The target is NATD1, a protein whose name marks it as containing an N-acetyltransferase domain; the form used here comes from Amniota, and the sequence may be one domain of it. The binder is an antibody Fv, a heavy and a light variable domain.

Target sequence: MAHSAAAAPLGALEQGCPIRVEHDRRRRQFTVRLNGCHDRAVLLYEYVGKRIVDLQHTEVPDAYRGRGIAKHLAKAALDFVVEEDLRAHLTCWYIQKYVKENPLPQYLERLQP

The site combines a basic patch with a strand region. R25, R26 and R27 lie in a helix and R28 in a strand. Beside them run the strand residues E46, Y47, V48, G49, I52 and D54, with K50 and R51 in a loop. E84, H89 and T91 complete the site.

Starting antibody: VH: EVQLVESGGGLVKPGGSLKLSCTASGFTFSSFSMSWVRQTPEKRLEWVAFINFDGSFTYYPDTVKGRFTISRDNAENTLYLQMSSLKSEDTAIYYCARVLLSSFDYWGLGTTLTVSS VL: DIQMTQSPSSLSASLGGRVTITCKASQDSKKELAWYQHKPGKGPRLLIHYASTLAPGIPSRFSGSGSGRDYSFSISNLEPEDVATYYCLQSYDDRSFGAGTKLELK

Folding the sequences together gives this model.
Amino acid sequence: MAHSAAAAPLGALEQGCPIRVEHDRRRRQFTVRLNGCHDRAVLLYEYVGKRIVDLQHTEVPDAYRGRGIAKHLAKAALDFVVEEDLRAHLTCWYIQKYVKENPLPQYLERLQP
Amino acid sequence: EVQLVESGGGLVKPGGSLKLSCTASGFTFSSFSMSWVRQTPEKRLEWVAFINFDGSFTYYPDTVKGRFTISRDNAENTLYLQMSSLKSEDTAIYYCARVLLSSFDYWGLGTTLTVSS
Amino acid sequence: DIQMTQSPSSLSASLGGRVTITCKASQDSKKELAWYQHKPGKGPRLLIHYASTLAPGIPSRFSGSGSGRDYSFSISNLEPEDVATYYCLQSYDDRSFGAGTKLELK
Repeated sequence: MAHSAAAAPLGALEQGCPIRVEHDRRRRQFTVRLNGCHDRAVLLYEYVGKRIVDLQHTEVPDAYRGRGIAKHLAKAALDFVVEEDLRAHLTCWYIQKYVKENPLPQYLERLQP
Repeated sequence: EVQLVESGGGLVKPGGSLKLSCTASGFTFSSFSMSWVRQTPEKRLEWVAFINFDGSFTYYPDTVKGRFTISRDNAENTLYLQMSSLKSEDTAIYYCARVLLSSFDYWGLGTTLTVSS
Repeated sequence: DIQMTQSPSSLSASLGGRVTITCKASQDSKKELAWYQHKPGKGPRLLIHYASTLAPGIPSRFSGSGSGRDYSFSISNLEPEDVATYYCLQSYDDRSFGAGTKLELK
């Protein structure tokens, strides 16, 4: 079980609470804290080239699937790529799917084959 | 215990080719990105190739791009570096390295390539 | 790409002493900076990653700090096993090593 040392928001799935994604640069991951920090959904990335990141793996615990958590993780990761003017390789199949469904020009122009 | 064992180094003439191997044990090889790093006779360290955990992405700095090819066989826990069009500047000790958190957390002992006429 | 300027190139210090090595990046490296120890006949050993985080099993007498372009690495309470060459590595933009610092004991 991985968790961030930074001040984390309350669980994202409480009624009326928005999903909150945290960027843990030290662990090269995006996280959503769940169930009062007992559970986490994560998206992992790696620096792999000349300002290139590989968006590698998305994991959402079974109990929390189908609630849009992976979509929020993917968006946060792609927004990070845009904000820092990086290039991204998409190893993770979910993020590939997300980009096909959300083909924003700022994302597409930064994809690495 | 994590072990990385390089082999295949030797003496090659300029313009020649050589393939290095690295056998991994003590960890789930297919879960880690891998890299080759070399140490020149001047004791400088240079990154030469990167491959992600499933082999779907490779990257090379400009100094070796087009001449070197990194590959992996996850069923055999083996990393490779195919080198061609070798130059005297490629003379170095070549290390196999495991990538963790964008760093190289385990390295082999190296295998030596000498490019000389 | 980011060029790393490491200094000093060599230094000599007494057992039990403290040394500091610096690396300056040509551009902001976003704390994607690691420190390695390298002894002849062995592979390099990761000491510190993300500028200041100790790698597993590394004693706390090793430390790192810095951000942006300016990074420092220190060894306190020097021991004979610390005789080695030390390298920084940035990984934000390609990967580039500093030129190394050879540490000897007096």

Antibody residues are numbered sequentially along each chain. At the start, the second heavy loop (CDR-H2) lay over the target's strands, the third (CDR-H3) reached R27, R28, E46 and Y47, and the light loops covered the arginines and K50. Both the structures and the effects on binding described below came from computer prediction, not from experiment.

### Step 1: heavy F57→V/L101→F, light S52→D

Together, these changes were expected to enhance affinity, and all three entered the running best. In CDR-H2, F57 had packed on the target's V48, I52, H89 and Q112; V57 kept only H89. In CDR-H3, F101 still packed on R27, as L101 had. In CDR-L2, S52 had no steady contact, while D52 formed a salt bridge with R26. That pairing of opposite charges may have helped, but the three effects were not separated.

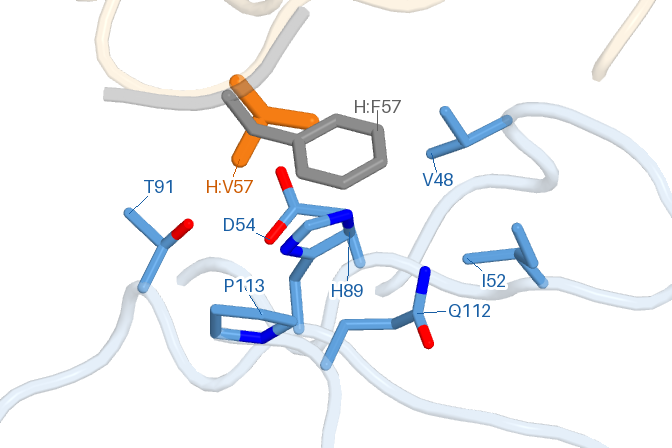
With the old side chain in gray, the new one in orange and the target in blue, heavy F57→V is shown near V48, I52, D54, H89, T91, Q112 and P113. Throughout, dashed lines are the polar contacts of just the one model drawn; the text follows the consensus of the predictions, so the two can differ.

### Step 2: heavy N52→H

This single change in CDR-H2 was expected to reduce affinity greatly, so the running best stayed as it was. N52 hydrogen-bonded to the target's D54 and T91. H52 kept both bonds and also packed on D54, yet nearby heavy F50 and V99 lost their packing on E46, and F101 lost R27. The bulkier ring may have disturbed how the neighboring loops settled.

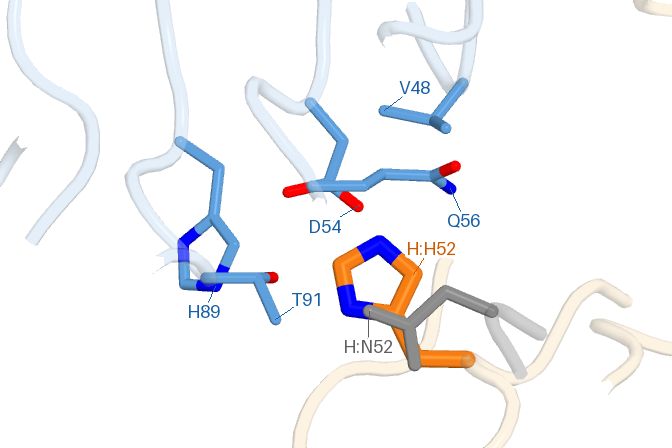
Heavy N52→H is shown beside the target's V48, D54, Q56, H89 and T91.

### Step 3: light E32→D

Shortening this CDR-L1 acid was expected to enhance affinity, and D32 joined the running best. E32 had formed a salt bridge with the target's R28 and packed on Y47. D32 kept the salt bridge but not the packing, and heavy S102 and light Y92 also let go of Y47. An acid plainly suits a basic patch, but both residues are acids, and the contacts do not explain why the shorter one scored better.

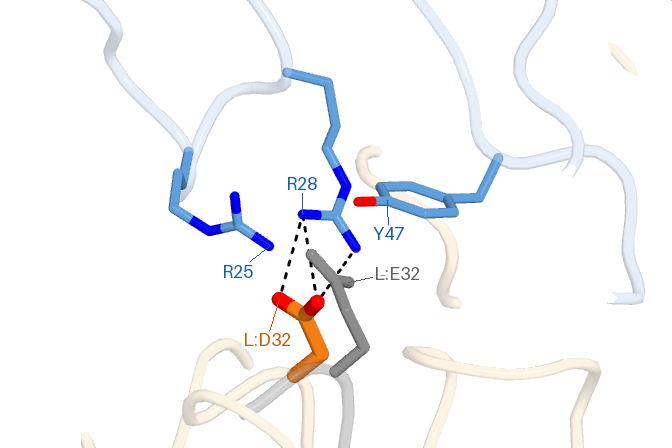
Light E32→D is shown facing the target's R25, R28 and Y47.

### Step 4: heavy D54→N/V99→I, light S91→Y

This trio was expected to enhance affinity, and it was carried forward whole. Heavy residue 54, in CDR-H2, only grazed the target's T91 before and after. V99, in CDR-H3, had packed on E46, whereas I99 made only slight contact. In CDR-L3, Y91 touched R28 lightly, much as S91 had. Elsewhere, heavy Y59 gained a hydrogen bond to the backbone of K50, and light D93 gained one to the backbone of R51. None of this singles out a cause.

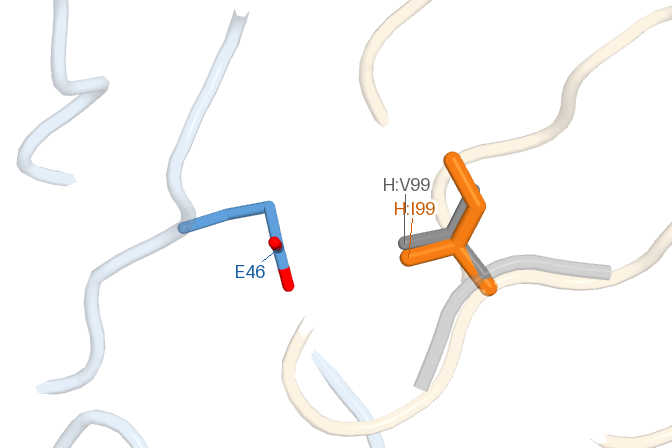
Heavy V99→I is shown next to the target's E46.

### Step 5: heavy S31→W/S102→H, light D94→Q

The combination was expected to reduce affinity greatly, and it was dropped. The model could no longer place the antibody on the target with confidence, so there are no new contacts to read. Before, S31 in CDR-H1 touched nothing steadily. S102 in CDR-H3 hydrogen-bonded to the target's R28 and E46, and D94 in CDR-L3 packed on K50 and bonded to its backbone. Losing the small serine or the acid may have hurt, but the step cannot say which.

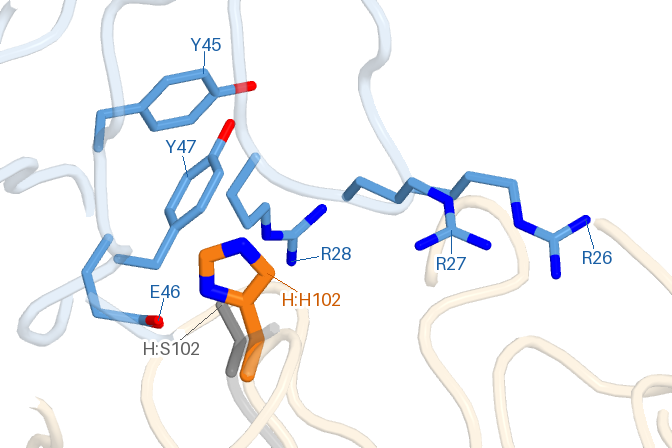
Heavy S102→H, laid onto the earlier design's pose, is shown among the target's R26, R27, R28, Y45, E46 and Y47.

### Step 6: heavy Y59→R/S102→A, light D32→T

Here too affinity was expected to be greatly reduced, and the running best was kept. Y59, in CDR-H2, had packed on the target's V48, G49 and I52 and hydrogen-bonded to the backbone of K50. S102 had bonded to R28 and E46, and D32 had formed salt bridges with R25 and R28. With all three replaced, no reliable placement remained. Arginine also adds positive charge near K50, a plausible but unproven part of the problem.

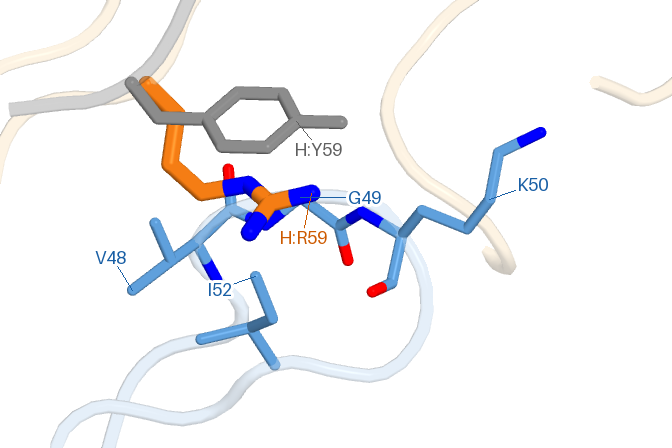
Heavy Y59→R, laid onto the earlier design's pose, is shown over the target's V48, G49, K50 and I52.

### Step 7: heavy S31→K, light K31→E/T53→S

Affinity was expected to stay about the same, so the running best did not change. Neither residue 31, in CDR-H1 or in CDR-L1, had a steady target contact before or after. In CDR-L2, S53 kept T53's hydrogen bond to the target's R26, as might be expected when one hydroxyl replaces another.

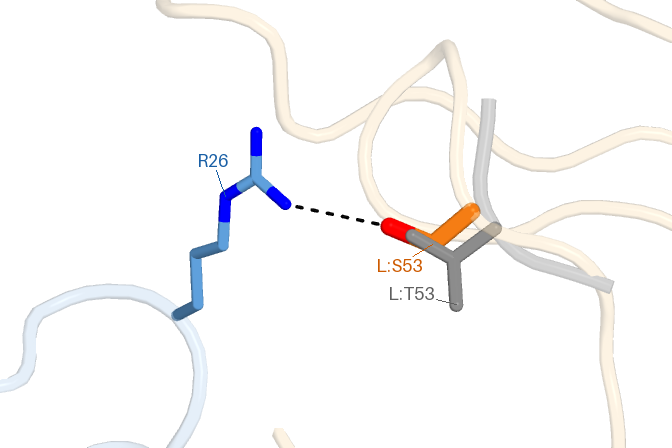
Light T53→S is shown with the target's R26.

### Step 8: heavy F101→Q, light T53→E/Y92→K

These changes were expected to leave affinity nearly unchanged, and none was adopted. In CDR-H3, Q101 still packed on the target's R27. E53 exchanged a hydrogen bond to R26 for a salt bridge. In CDR-L3, Y92 had packed on R25, whereas K92 made a backbone hydrogen bond to R28. Heavy Y59 and light D94 both lost their bonds to the backbone of K50, so gains and losses may have roughly balanced.

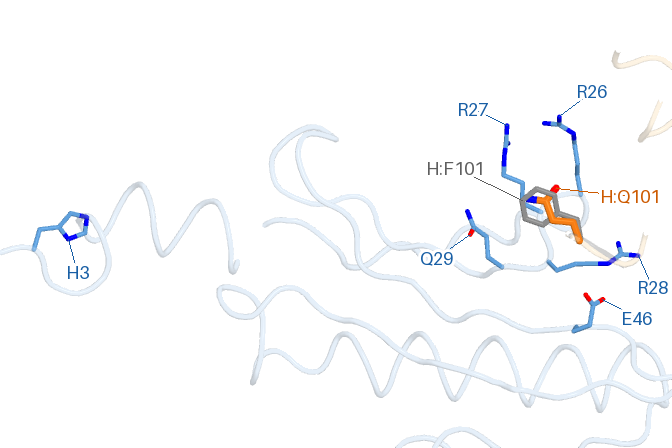
Heavy F101→Q is shown near the target's H3, R26, R27, R28, Q29 and E46.

### Step 9: light D94→K

Tested alone, this CDR-L3 change was expected to reduce affinity greatly, and the running best stood. D94 had packed on the target's K50 and hydrogen-bonded to its backbone; K94 packed on G49 instead. Light T53 also lost its bond to R26, and light R95 its bond to the backbone of V48. The likely reason is charge: the change removes an acid beside K50 and puts a second positive group there.

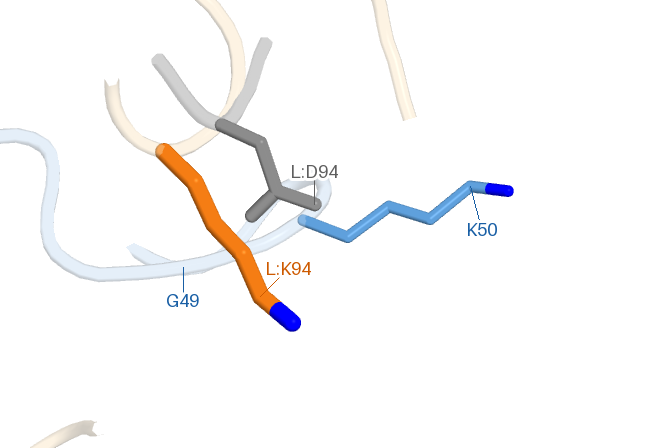
Light D94→K is shown beside the target's G49 and K50.

### Step 10: heavy F101→G/S102→A, light Y50→E

As a set, these changes were expected to reduce affinity greatly, and they were not kept. G101 and A102 only brushed the target's R28, so F101's packing on R27 and S102's hydrogen bonds to R28 and E46 were gone. In CDR-L2, E50 gained a salt bridge with R26, which evidently did not make up the difference. Alanine has no polar group to replace serine's hydroxyl, a probable contributor.

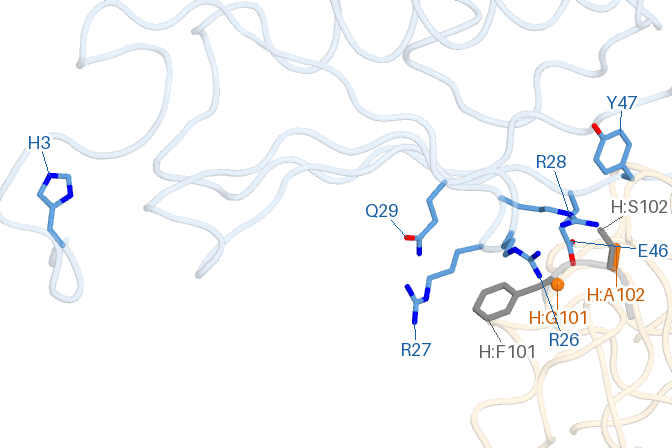
Heavy F101→G and S102→A are shown near the target's H3, R26, R27, R28, Q29, E46 and Y47.

### Step 11: heavy F50→V/V57→A/Y59→M

These three CDR-H2 changes were expected to reduce affinity, and the running best remained. V50 kept packing on the target's V48 but lost E46. A57 kept H89 but lost V48. M59 still packed on V48 and G49, but gave up I52 and the hydrogen bond to the backbone of K50. Less packing across the strands probably mattered, though no single change can be blamed.

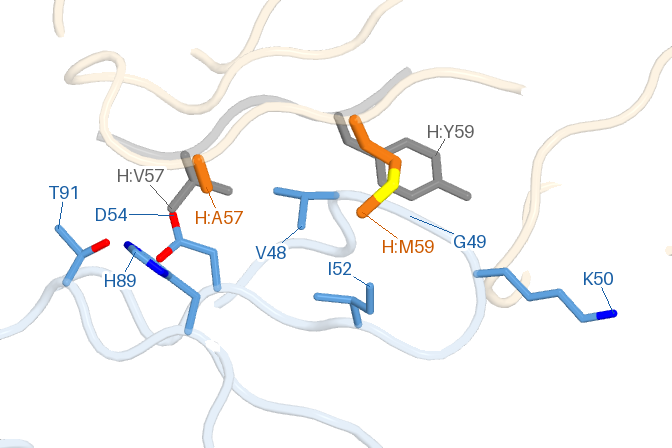
Heavy V57→A and Y59→M are shown over the target's V48, G49, K50, I52, D54, H89 and T91.

### Step 12: heavy I99→R, light T53→E/Y91→W

This set was expected to reduce affinity, and it was set aside. R99 formed a salt bridge with the target's E46 but also came close to the like-charged R28. W91 hydrogen-bonded to the backbone of Y47, and E53 paired with R26. Because T53→E had also been part of the neutral step 8, suspicion leans towards the other two; repulsion between R99 and R28 is one possible cost.

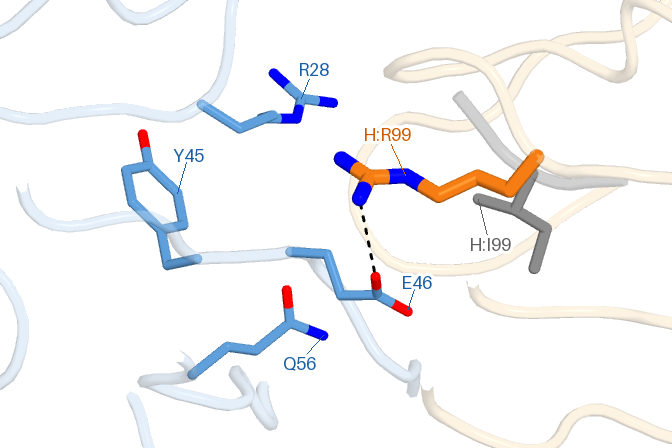
Heavy I99→R is shown among the target's R28, Y45, E46 and Q56.

### Step 13: heavy F50→R/Y59→T, light T53→Q

Affinity was expected to be greatly reduced, and nothing was carried forward. R50 and T59 each packed on the target's V48 and hydrogen-bonded to its backbone, but the packing on E46, G49 and I52 was lost. Heavy S102 also lost its bonds to E46, while Q53 kept T53's bond to R26. Giving up two aromatic side chains in CDR-H2 is the likeliest trouble, though the pair was not split.

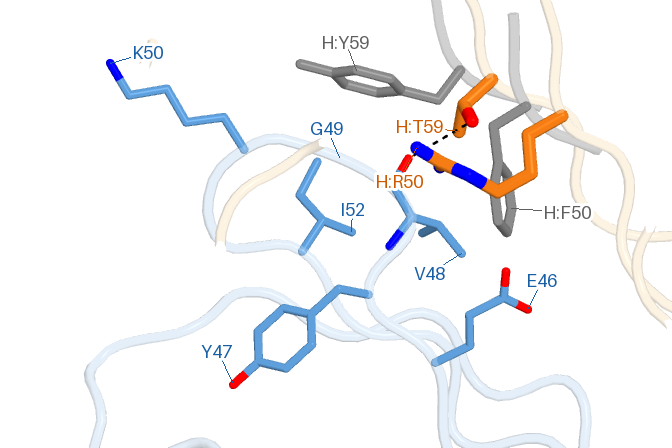
Heavy F50→R and Y59→T are shown against the target's E46, Y47, V48, G49, K50 and I52.

### Step 14: heavy S31→K

On its own, this CDR-H1 change was expected to make almost no difference to affinity, and the running best was retained. Neither S31 nor K31 held a steady contact with the target. Light D32 lost its salt bridge with R25 but kept the one with R28. A side chain that does not engage the target has little direct means of helping.

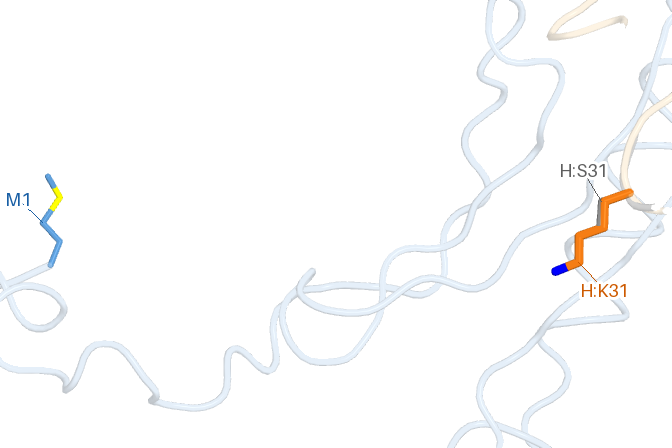
Heavy S31→K is shown with the target's M1, the nearest residue drawn.

### Step 15: heavy L100→F, light D32→S/Y50→F

Predicted affinity was about the same, so the running best held. Residue 100, in CDR-H3, had no steady contact either way. S32 replaced D32's salt bridges with a hydrogen bond to the target's R28, and F50 packed on R25 and R26, where Y50 had packed on R26 alone. Phenylalanine keeps the aromatic ring, which may have helped offset the lost charge.

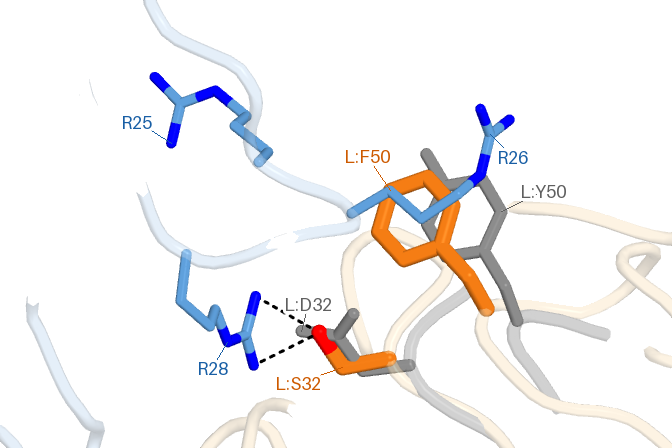
Light D32→S and Y50→F are shown facing the target's R25, R26 and R28.

### Step 16: light D93→W

This lone CDR-L3 change was expected to leave affinity about level, and it was not adopted. D93 had packed on the target's K50 and hydrogen-bonded to the backbone of R51. W93 packed on Y47, K50, R51 and L86, but neighboring D94 lost its contacts with K50. The broad aromatic surface may have paid for what was lost.

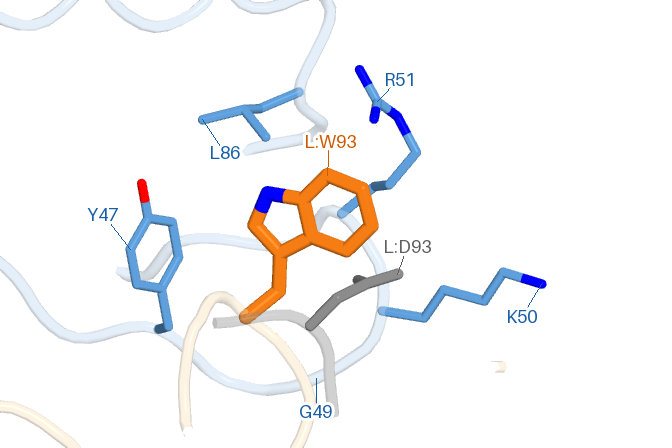
Light D93→W is shown across the target's Y47, G49, K50, R51 and L86.

### Step 17: heavy V57→Q/S102→W, light D94→L

Together these were expected to reduce affinity greatly, and the running best was untouched. The predicted complex lost its confident arrangement. V57 had packed on the target's V48 and H89, S102 had bonded to R28 and E46, and D94 had met K50. Tryptophan lacks serine's small hydroxyl and leucine lacks aspartate's charge, so either could have contributed.

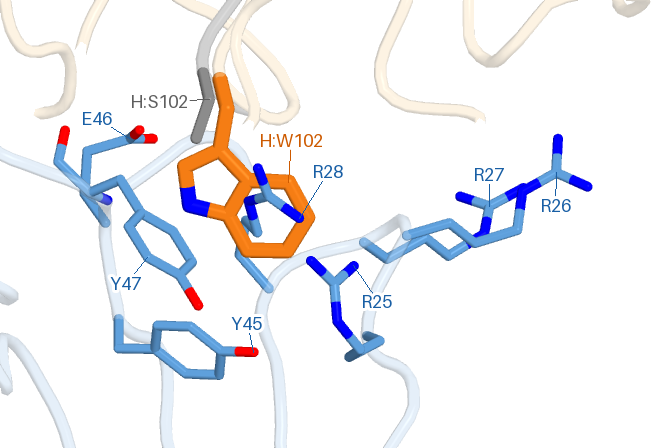
Heavy S102→W, laid onto the earlier design's pose, is shown among the target's R25, R26, R27, R28, Y45, E46 and Y47.

### Step 18: heavy S31→K/F101→D, light D32→E

These changes were expected to have little net effect on affinity, and they were not kept. K31 again found no steady contact. D101 packed on the target's R26 and R27, and E32 kept the salt bridge with R28 but not the one with R25. An acid near R27 is a sensible charge match, which may be why losing the aromatic ring cost little.

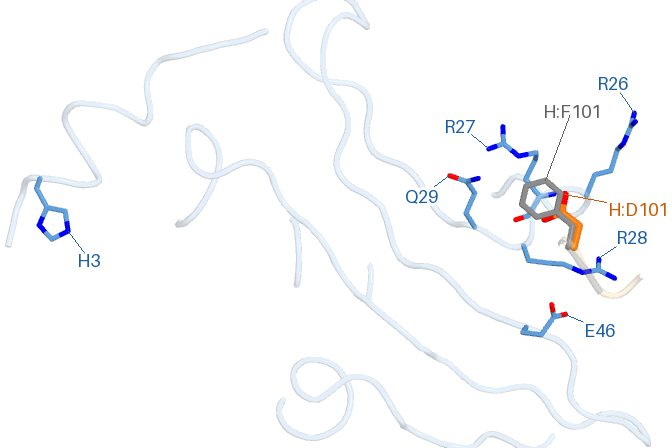
Heavy F101→D is shown near the target's H3, R26, R27, R28, Q29 and E46.

### The best design and what this target wants

The overall best was the design from step 4, predicted to bind far more strongly than the start. It carries heavy F57→V, L101→F, D54→N and V99→I, and light S52→D, E32→D and S91→Y.

Best antibody: VH: EVQLVESGGGLVKPGGSLKLSCTASGFTFSSFSMSWVRQTPEKRLEWVAFINFNGSVTYYPDTVKGRFTISRDNAENTLYLQMSSLKSEDTAIYYCARILFSSFDYWGLGTTLTVSS VL: DIQMTQSPSSLSASLGGRVTITCKASQDSKKDLAWYQHKPGKGPRLLIHYADTLAPGIPSRFSGSGSGRDYSFSISNLEPEDVATYYCLQYYDDRSFGAGTKLELK

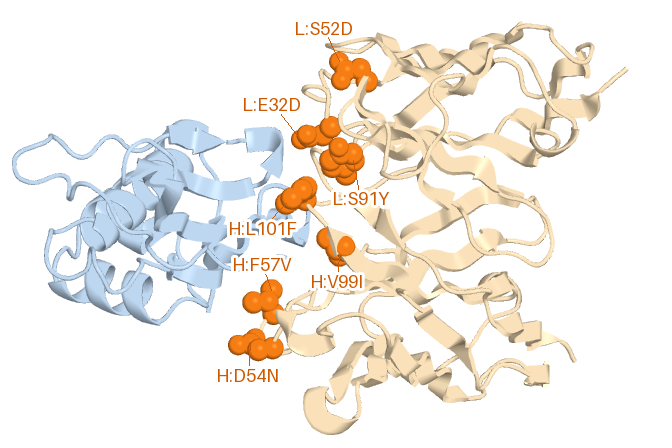
The whole final complex is shown with the target in pale blue, the antibody in pale orange and the side chains that differ from the start as orange spheres.

The predictions favor a heavy chain that covers the target's strands and a light chain that answers its positive charge. In CDR-H2, keep N52, which bonds to D54 and T91; histidine was harmful even alone. Keep F50 and Y59 as aromatics over V48 and its neighbors, since every set that replaced them did worse, though neither was tested alone. Valine served at 57.

In CDR-H3, S102 deserves caution: every set that replaced it, with histidine, alanine or tryptophan, fell far behind, but always with other changes. Position 101 is more forgiving, as glutamine and aspartate were tolerated within sets.

On the light chain, D94 is the clearest need. Lysine there was harmful alone, and the sets with glutamine or leucine also failed. An acid at 32 suits R25 and R28, with aspartate favored over glutamate when tested alone, although serine passed within a set. Position 53 needs only a polar or acidic partner for R26, and 93 accepts aspartate or tryptophan.

Avoid adding positive charge near K50 or R28, and expect little from heavy position 31, where lysine changed almost nothing. A new salt bridge is no guarantee either: several appeared in designs that fared no better, or worse.